Student: What is the target here, and what does it look like?

Tutor: It is a PAS domain-containing protein from Deferribacterales; PAS domains are small sensory modules, common in bacterial signalling.

Target sequence: MIGIGFDKLDELTDGVFYVDNKRRILFWNRGAEEITGYLKSECVGKMCFDDLLRHADHCGKELCRTDCPMQKTLKDGKPRELDAFLLNKRGERLPCTVSIKPLYDSTGAIRGATENFSLR

Student: And the binder we begin with?

Tutor: An antibody Fv, a VH paired with a VL. Residues are numbered straight along each chain, not by an antibody scheme.

Starting VH and VL: VH: EVKLVESGGGLVKPGGSLKLSCAASGFTILYYAMSWVRQTADKRLEWVASIIGDGFQAYSGSVKGRFTISRDIARNILYLQMSSLRSEDTAMYYCARGLDFFPTIDYWGQGTLVTVSA VL: DVVVTQTPLSLPVSLGDQASISCRSSQSLQALNGNNFLEWYLQKPGQSPKLLIYKASDRYSGVPDRFSGSGSGTDFTLKISRVEAEDLGVYYCFQDYDYPLTFGGGTKLEIK

Backbone model:
């Protein structure tokens, strides 16, 4: 992930964001803006679990509060893919495919994670 | 070779303004956390501000609202705009590069001295 | 805010002694994967600070193995097994786990 220019991530139609070890959003691409309606200026600096996307499974269970895939990846470094429902700025639940990967620094430490999401 | 060269320090009266620059070479500042750290005469270090990633900015409580960190990616320059300066802002100001996107500092510049005195 | 407190503030030693410096954090610096985001820096006279230890225990490139870091959560220690003249200066701990980022007050390692 390190070494990919931010301008290239803004060419994607997928939503892409990444967080630090406390799940604070440090990057929010144009795809994420278009899919969710949240601008990067509204997201950068906020925690990804603070009433933004509110990922839910097919039963409506909010994953970020009790069984957060992002938190699991931060802990064990394992990539995760899942189907989820993301809440957009208008309050609509969007069916998405979500891919989560660890973000390593140059020393090999996990310092964050990245999420890609796309509308199904 | 990684190099960080600060400039723009000097003597300024309380309430005044000053803009510091840090010319970076040997790496592209876009991909690194970039910070300002200051050292007062008693040798205490204080983190001042960082700019990371998509423009996330964080400030120490002592400077928030008075200082603005920014960068010119095309010229590879980090800035610190200081306003409403106080005597306690007197310090050596270091430009600092994070190890990666994260603010673990691995390179420090030589510093530029800011003196705030009536 | 996370407060990190170094002790002692001054540490007089003889060359060849072991030295030990403590850093205590008001909050845990341990991430979910177990890594601790606490660094140690040395500032030699007339120089900028230099990174010695990151992630509480990992030596930065070129740092001699007489330097070792340990600790977890809120309690961290830097040890120098046999102090040499080039080790003299001021040591700082630094947490980069949560904003605002904070330094300890420094420990001056000096000859008795």
């Amino acid at each position: 992930m390190i070494g990919i220019g931010f301008d290239k991530l803004d060419e994607l139609t997928d939503g892409v964001f990444y967080v630090d070890n406390k799940r604070r959003i440090l990057f929010w691409n144009r795809g994420a803006e278009e899919i969710t309606g949240y601008l990067k200026s509204e997201c950068v600096g906020k925690m990804c679990f603070d009433d933004l996307l509110r990922h839910a499974d097919h039963c409506g269970k909010e994953l970020c509060r009790t069984d957060c895939p992002m938190q699991k990846t931060l802990k064990d470094g394992k990539p995760r893919e899942l189907d989820a429902f993301l809440l957009n700025k208008r309050g609509e639940r969007l069916p998405c495919t979500v891919s989560i990967k660890p973000l390593y620094d140059s020393t090999g430490a996990i310092r964050g994670a990245t999420e890609n999401f796309s509308l199904r | 070779e990684v190099k960080l060269v600060e400039s723009g320090g000097g003597l300024v009266k309380p309430g005044g303004s000053l803009k510091l620059s840090c010319a970076a070479s040997g790496f592209t500042i876009l991909y690194y956390a970039m910070s300002w750290v200051r050292q007062t005469a008693d040798k205490r270090l204080e983190w001042v501000a960082s700019i990371i990633g998509d423009g996330f900015q964080a400030y120490s409580g002592s400077v928030k609202g008075r200082f603005t960190i920014s960068r010119d990616i095309a010229r590879n320059i980090l800035y610190l705009q200081m306003s409403s300066l106080r005597s306690e802002d007197t310090a050596m100001y270091y430009c600092a590069r994070g190890l990666d996107f994260f603010p673990t500092i691995d390179y420090w510049g030589q510093g530029t001295l800011v003196t705030v005195s009536a | 805010d996370v407060v990190v407190t170094q002790t002692p503030l001054s540490l007089p030693v003889s060359l060849g002694d072991q030295a030990s410096i403590s850093c205590r954090s008001s909050q845990s610096l341990q991430a979910l994967n177990g890594n601790n985001f606490l660094e140690w820096y040395l500032q030699k006279p007339g120089q900028s600070p230099k990174l010695l230890i990151y992630k509480a225990s990992d030596r930065y490139s070129g740092v001699p193995d007489r330097f070792s870091g340990s600790g977890s959560g809120t309690d961290f220690t830097l040890k120098i097994s046999r102090v040499e003249a080039e080790d003299l200066g001021v040591y700082y701990c630094f947490q980069d786990y949560d904003y605002p980022l904070t330094f300890g007050g420094g420990t001056k390692l000096e000859i008795k």

Student: Where does it sit on the target?

Tutor: VH covers the target's N-terminal stretch around F6, the strand R24 to F27, and D105 and S106. VL covers the helix residues Q71, L74 and K75, the loop residues T107 and A109, and N21 and K22. Both chains reach the target's R111. So the site mixes greasy patches with several positive charges. The structures and the binding outcomes alike are computed, not measured, and only experiments could confirm them.

Student: Round 1 is VL N33S, in CDR-L1. N33 only grazes the target's L74, K75 and I110. Does the N33S variant retain less affinity for the target than the baseline?

Tutor: No, it is predicted to hold far more, so S33 joins the baseline. S33 now rests against I110. One inference is that a smaller side chain suits this spot beside a greasy residue. VH shifts too: D54 gives up its hydrogen bonds to L26 and W28, so the contacts don't fully account for so large a gain.

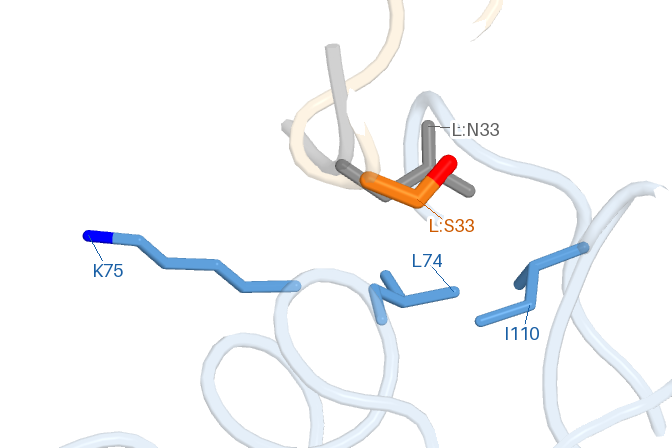
VL N33S near the target's L74, K75 and I110, with the old side chain gray, the new one orange and the target's residues blue. These views use one predicted model apiece and draw its polar contacts as dashes; some don't hold up in repeat predictions, and the text doesn't count them.

Student: Round 2 pairs VH F102Y, in CDR-H3, with VL Y99H, in CDR-L3. F102 lies against the target's D105 and R111, while Y99 just brushes D20 and R24. Does the binder bind better with both?

Tutor: No, worse, by the prediction, and the baseline stays. Y102 keeps R111 but loses D105, and H99 has no lasting contact. Tyrosine's added hydroxyl may fit poorly here, but the pair can't be separated.

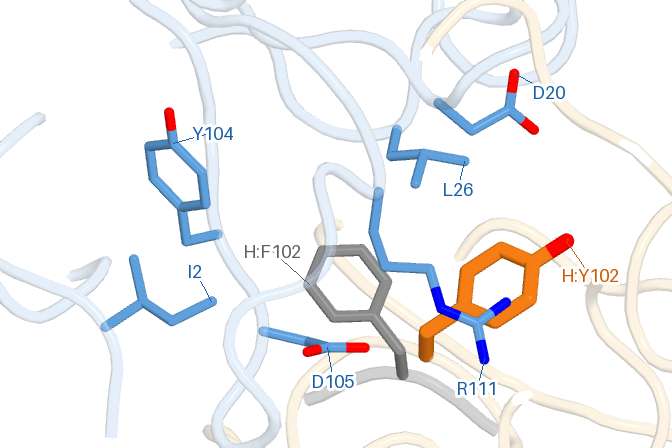
VH F102Y near the target's D105 and R111, with I2, D20, L26 and Y104 also drawn.

Student: Round 3 pairs VH D54P, in CDR-H2, with VH F102E. D54 forms a salt bridge with the target's K40 but sits close to the like-charged D10. F102 still touches D105 and R111. If both replacements were made, would binding suffer?

Tutor: Yes, severely, according to the model, so neither is kept. Neither new residue gets a placement worth trusting, so there are no contacts to reason from. Glutamate would bring a negative charge near D105, which is a plausible problem, but the proline may share the blame.

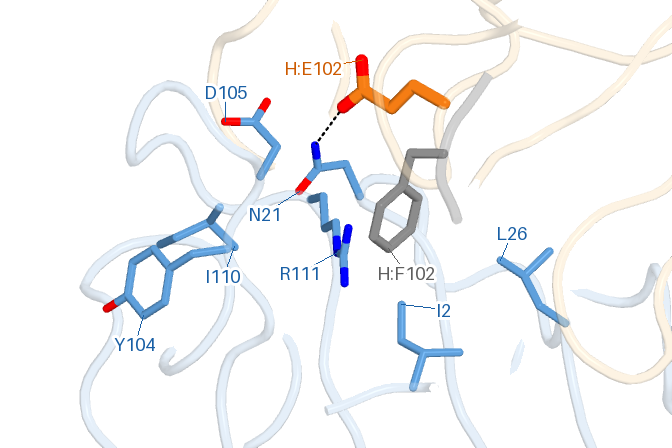
VH F102E near the target's D105 and R111, with I2, N21, L26, Y104 and I110 also drawn.

Student: Round 4 is VL S33G, which strips the side chain that rests on the target's I110. Might this variant be expected to bind more poorly?

Tutor: No; predicted binding is about the same, and S33 stays in the baseline. G33 loses I110, yet its backbone hydrogen-bonds with the backbone of L74. That may offset the loss, and it suggests the serine side chain itself matters little.

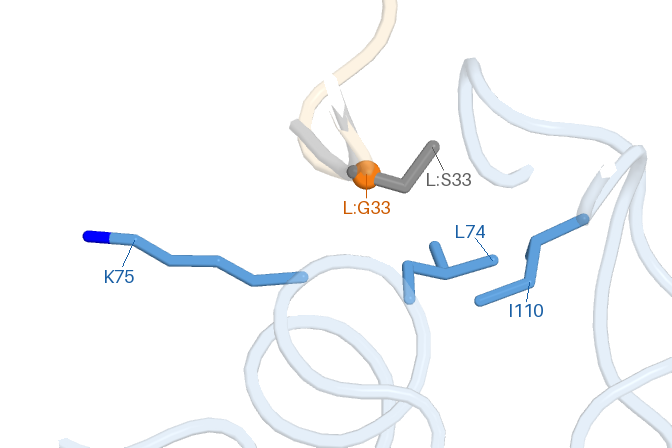
VL S33G near the target's L74, K75 and I110.

Student: Round 5 is VH D100R, in CDR-H3. D100 hydrogen-bonds to the target's S106, both side chain and backbone, though it sits near the like-charged D105. Does the variant retain less affinity than the baseline?

Tutor: Yes, far less is predicted, and D100 stays. R100 merely skims G3 and S106. On charge alone, arginine beside D105 sounds attractive, so the likelier explanation is the lost hydrogen bonding to S106. D54 regains its bonds to L26 and W28, but that doesn't rescue the design.

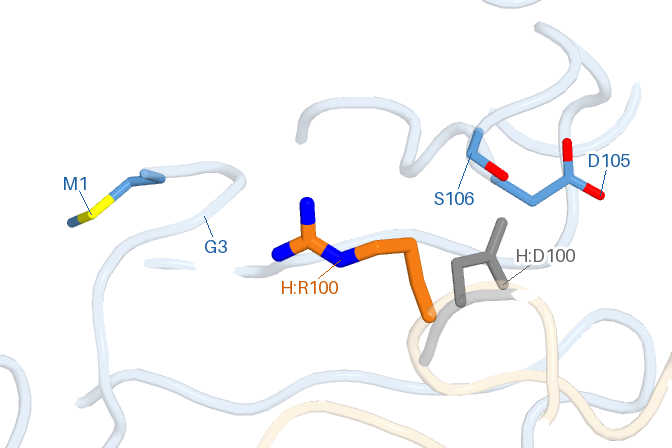
VH D100R near the target's D105 and S106, with M1 and G3 also drawn.

Student: Round 6 combines VH F102Y with VH T104A, both in CDR-H3. F102 touches the target's D105 and R111, and T104 hydrogen-bonds to R111. Does the binder bind better this way?

Tutor: No, far worse in the prediction; the baseline is unchanged. Y102 again keeps only R111, and A104 hardly reaches it. Alanine's side chain can't hydrogen-bond, which may be part of the cost, though the two replacements came together.

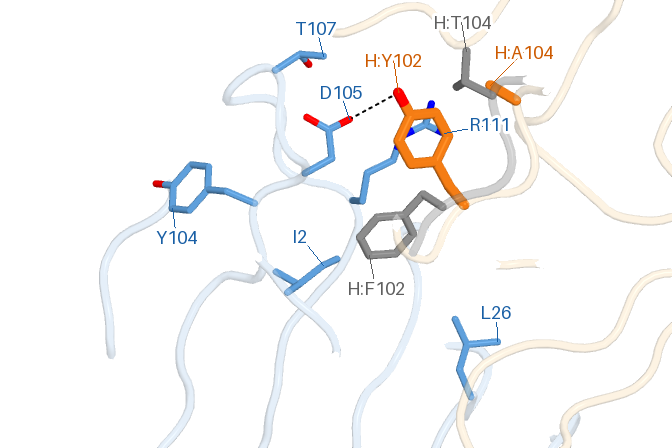
VH F102Y and T104A near the target's R111 and D105, with I2, L26, Y104 and T107 also drawn.

Student: Round 7 is VL A31Y, in CDR-L1. A31 is a small residue resting against the target's N21. If it became tyrosine, would binding suffer?

Tutor: Yes, and by a wide margin in the model, so A31 stays. Y31 has no reliable position, so its contacts can't be read. The simplest inference is size: a large ring may not fit where alanine does.

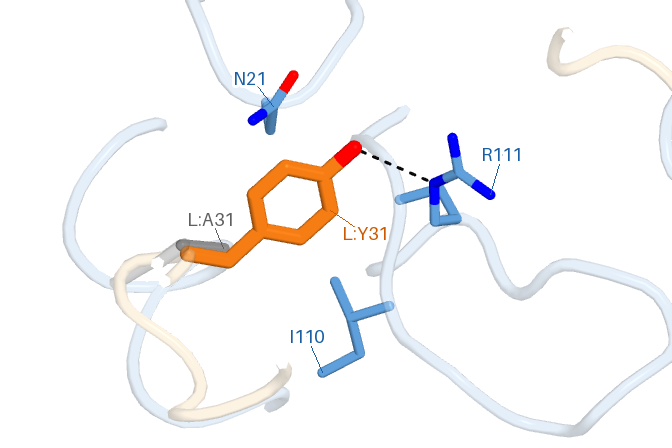
VL A31Y near the target's N21, I110 and R111.

Student: Round 8 is VH F102I, alone this time. F102 still sits against the target's D105 and R111. Might the variant be expected to bind more poorly?

Tutor: Yes, poorer binding is expected, and F102 remains. I102 holds R111 but loses D105. The neighbouring F101 moves onto D105 and R111, leaving F6. Isoleucine is greasy but smaller and not aromatic, so the ring probably matters here.

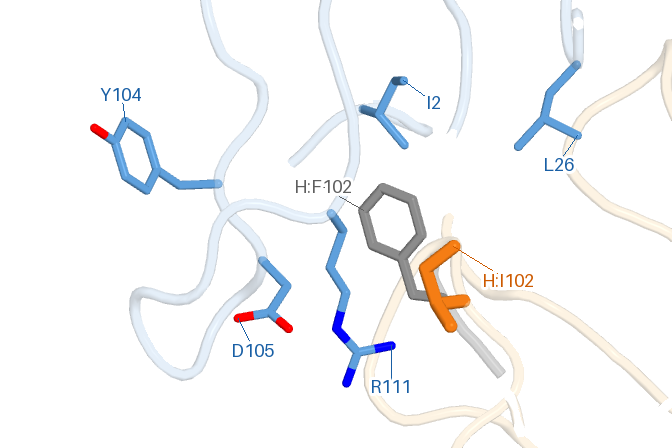
VH F102I near the target's D105 and R111, with I2, L26 and Y104 also drawn.

Student: Round 9 pairs VH D54M with VL L32P. D54 has its salt bridge with the target's K40 and its awkward closeness to D10. L32, in CDR-L1, covers Q71, L74 and K75. Does this variant retain less affinity than the baseline?

Tutor: No, it is predicted to hold more, and both replacements enter the baseline. M54 lies against F6 and F27, while P32 keeps L74 and K75 and swaps Q71 for N21. A greasy side chain plausibly suits F6 and F27 better than a charged one, but the gain belongs to the pair.

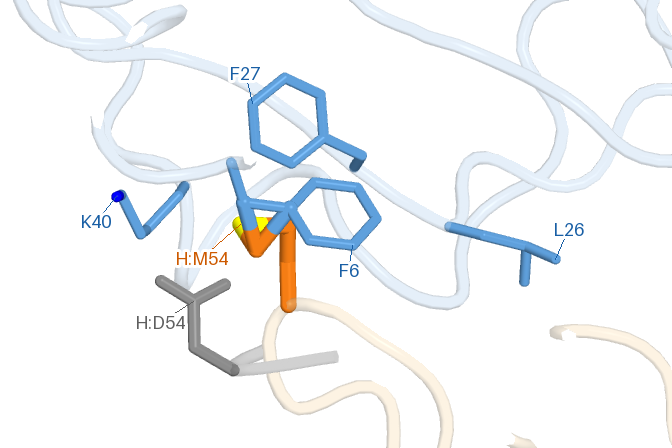
VH D54M near the target's F6, L26, F27 and K40.

Student: Round 10 pairs VH F101T with VL Y99Q. F101, in CDR-H3, touches the target's I2 and F6; Y99 only skims D20. Does the binder bind better with them?

Tutor: No, far worse, the model says, and neither is kept. Neither new residue is placed dependably. Threonine is smaller and more polar than phenylalanine, so it probably covers I2 and F6 poorly, though Y99Q can't be ruled out as a contributor.

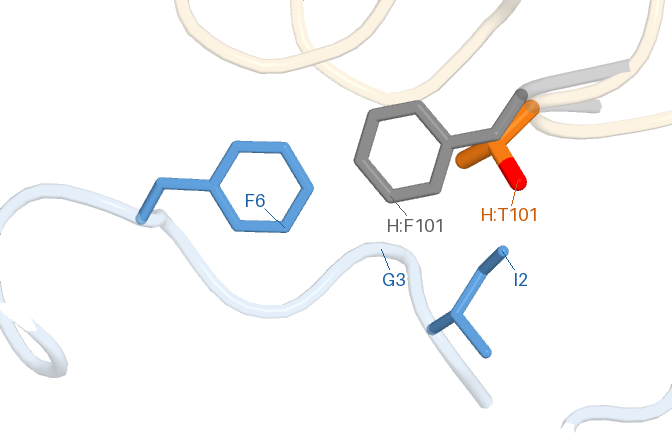
VH F101T near the target's I2, G3 and F6.

Student: Round 11 pairs VH D106E, in CDR-H3, with VL P32E. D106 has no lasting contact with the target, and P32 rests on N21, L74 and K75. If both were made, would binding suffer?

Tutor: Yes, worse binding is predicted, and the baseline holds. E106 still touches nothing steadily. E32 gains a hydrogen bond to Q71 and keeps K75, but loses N21 and L74. A charged side chain is a poor substitute for greasy contact with L74, which may be why, though the pair isn't separated.

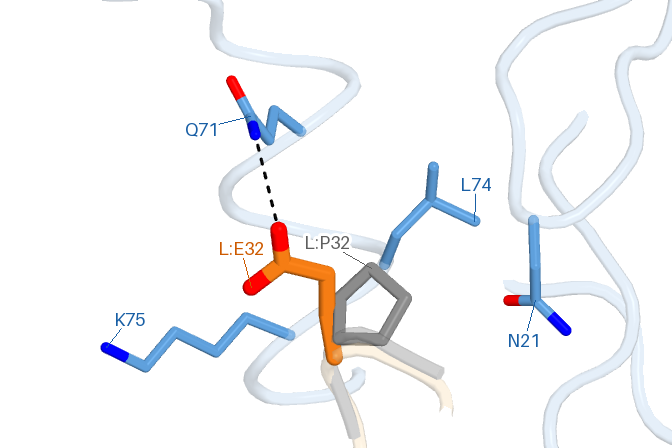
VL P32E near the target's N21, Q71, L74 and K75.

Student: Round 12 pairs VH F56I, in CDR-H2, with VH F102R. F56 covers the target's R24, L26 and V44; F102 now touches L103, D105 and R111. Might this variant be expected to bind more poorly?

Tutor: Yes, much poorer binding is expected, so both phenylalanines stay. Neither new side chain has a believable position. Arginine at 102 would set one positive charge near another, R111, but how much F56I adds is unknown.

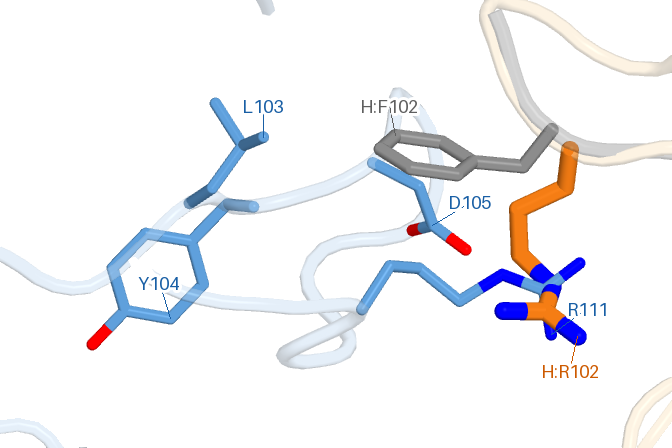
VH F102R, laid onto the earlier design's pose, near the target's L103, Y104, D105 and R111.

Student: Round 13 pairs VH G53P, in CDR-H2, with VH F101M. G53 just grazes the target's F6, and F101 touches I2 and F6. Does the variant retain less affinity than the baseline?

Tutor: No, more is predicted, and both become part of the baseline. Oddly, the new residues touch little: P53 and M101 each only skim F6. The visible gain is next door, where M54 now also reaches L26. Those contacts don't say which replacement helps.

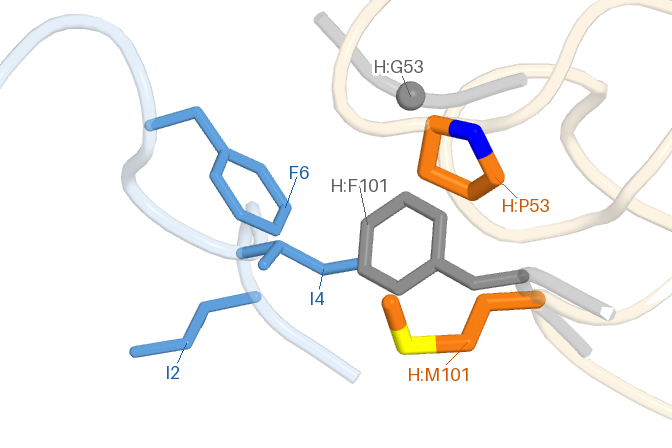
VH G53P and F101M near the target's I2, I4 and F6.

Student: Round 14 tries VL S33G again, on this newer baseline. S33 now has a backbone hydrogen bond with the target's L74 as well as its contact with I110. Does the binder bind better with glycine?

Tutor: No, about the same is predicted, so S33 stays. G33 keeps the backbone bond and loses I110, again suggesting that the serine side chain contributes little.

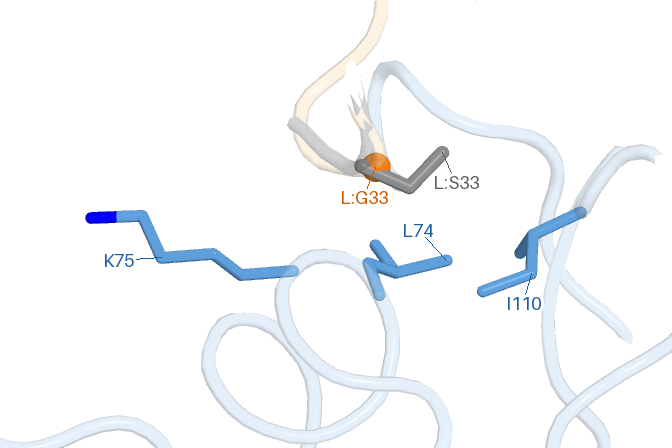
VL S33G on the newer baseline, near the target's L74, K75 and I110.

Student: Round 15 is VH P53G, putting glycine back while M101 stays. P53 only skims the target's F6. Would binding suffer?

Tutor: Yes, it is predicted to worsen, so P53 is kept. G53 skims F6 just as lightly, but M54 loses L26. Proline is more rigid than glycine, so it may help hold M54 in place. This isolates proline's benefit alongside M101; the effect of F101M alone remains unknown.

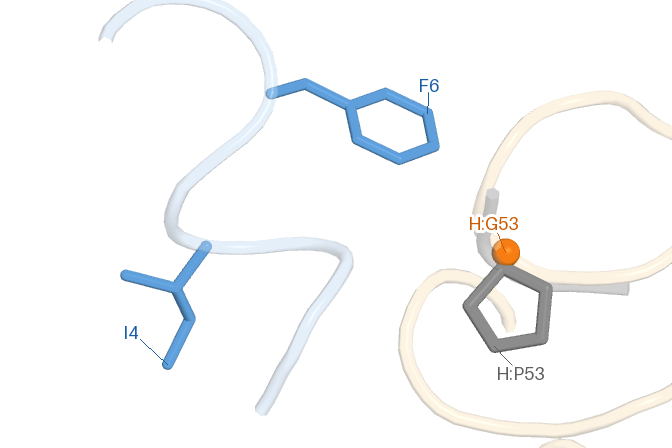
VH P53G near the target's I4 and F6.

Student: Round 16 pairs VH Y31K, in CDR-H1, with VL S33V. Y31 touches the target's M1 and I4; S33 has its bond to L74 and its contact with I110. Might this variant be expected to bind more poorly?

Tutor: No; predicted binding is similar, and the baseline stands. K31 has no steady contact, while V33 keeps both of S33's and adds K75. Nearby, VH L30 picks up G3 and I4, but VL N35 loses A109. Gains and losses may cancel.

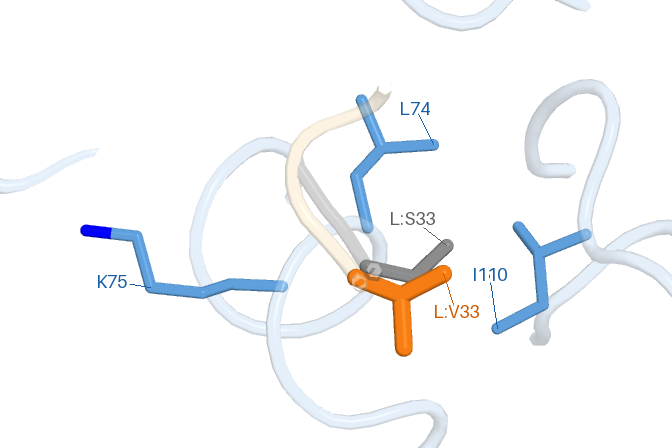
VL S33V near the target's L74, K75 and I110.

Student: So which design is the overall best?

Tutor: The one from round 13, carrying VL N33S and L32P with VH D54M, G53P and F101M. It is predicted to bind far better than the start.

Best VH and VL: VH: EVKLVESGGGLVKPGGSLKLSCAASGFTILYYAMSWVRQTADKRLEWVASIIPMGFQAYSGSVKGRFTISRDIARNILYLQMSSLRSEDTAMYYCARGLDMFPTIDYWGQGTLVTVSA VL: DVVVTQTPLSLPVSLGDQASISCRSSQSLQAPSGNNFLEWYLQKPGQSPKLLIYKASDRYSGVPDRFSGSGSGTDFTLKISRVEAEDLGVYYCFQDYDYPLTFGGGTKLEIK

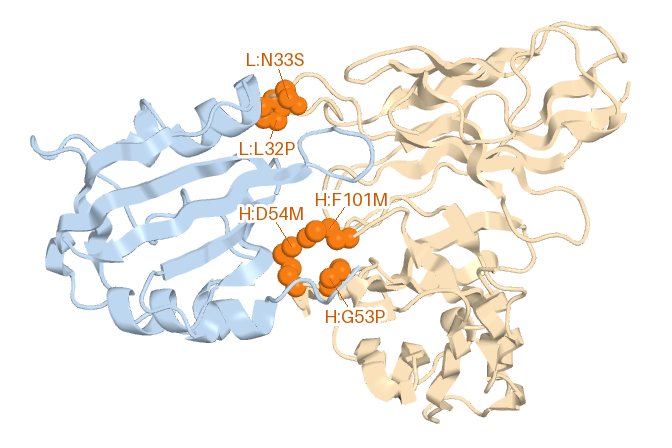
The whole final complex, target pale blue and binder pale orange, with the side chains that differ from the start as orange spheres.

Student: What does this target want from a binder, then?

Tutor: In VH, the predictions favor a greasy residue at 54, where M54 meets F6, Y18, L26 and F27, with proline beside it at 53. They favor aspartate at 100 for S106, and phenylalanine at 102 against L103, D105 and R111: isoleucine alone does worse, and tyrosine, glutamate and arginine all appear in losing pairs. F56 and T104 look worth keeping, for the R24, L26 and V44 patch and for R111, though each was changed only alongside F102. At 101, methionine is acceptable with P53, while threonine is doubtful.

Student: And in VL?

Tutor: Keep 31 small, since tyrosine there is predicted to be very costly. At 32, proline sits well against N21, L74 and K75, and glutamate looks unwise. At 33, serine and glycine come out alike, valine seems tolerated, and asparagine is the one to avoid. D96 and D98 form salt bridges with R111, and with K22 and R24. They were never varied, but keeping acids opposite those positive charges is sensible chemistry.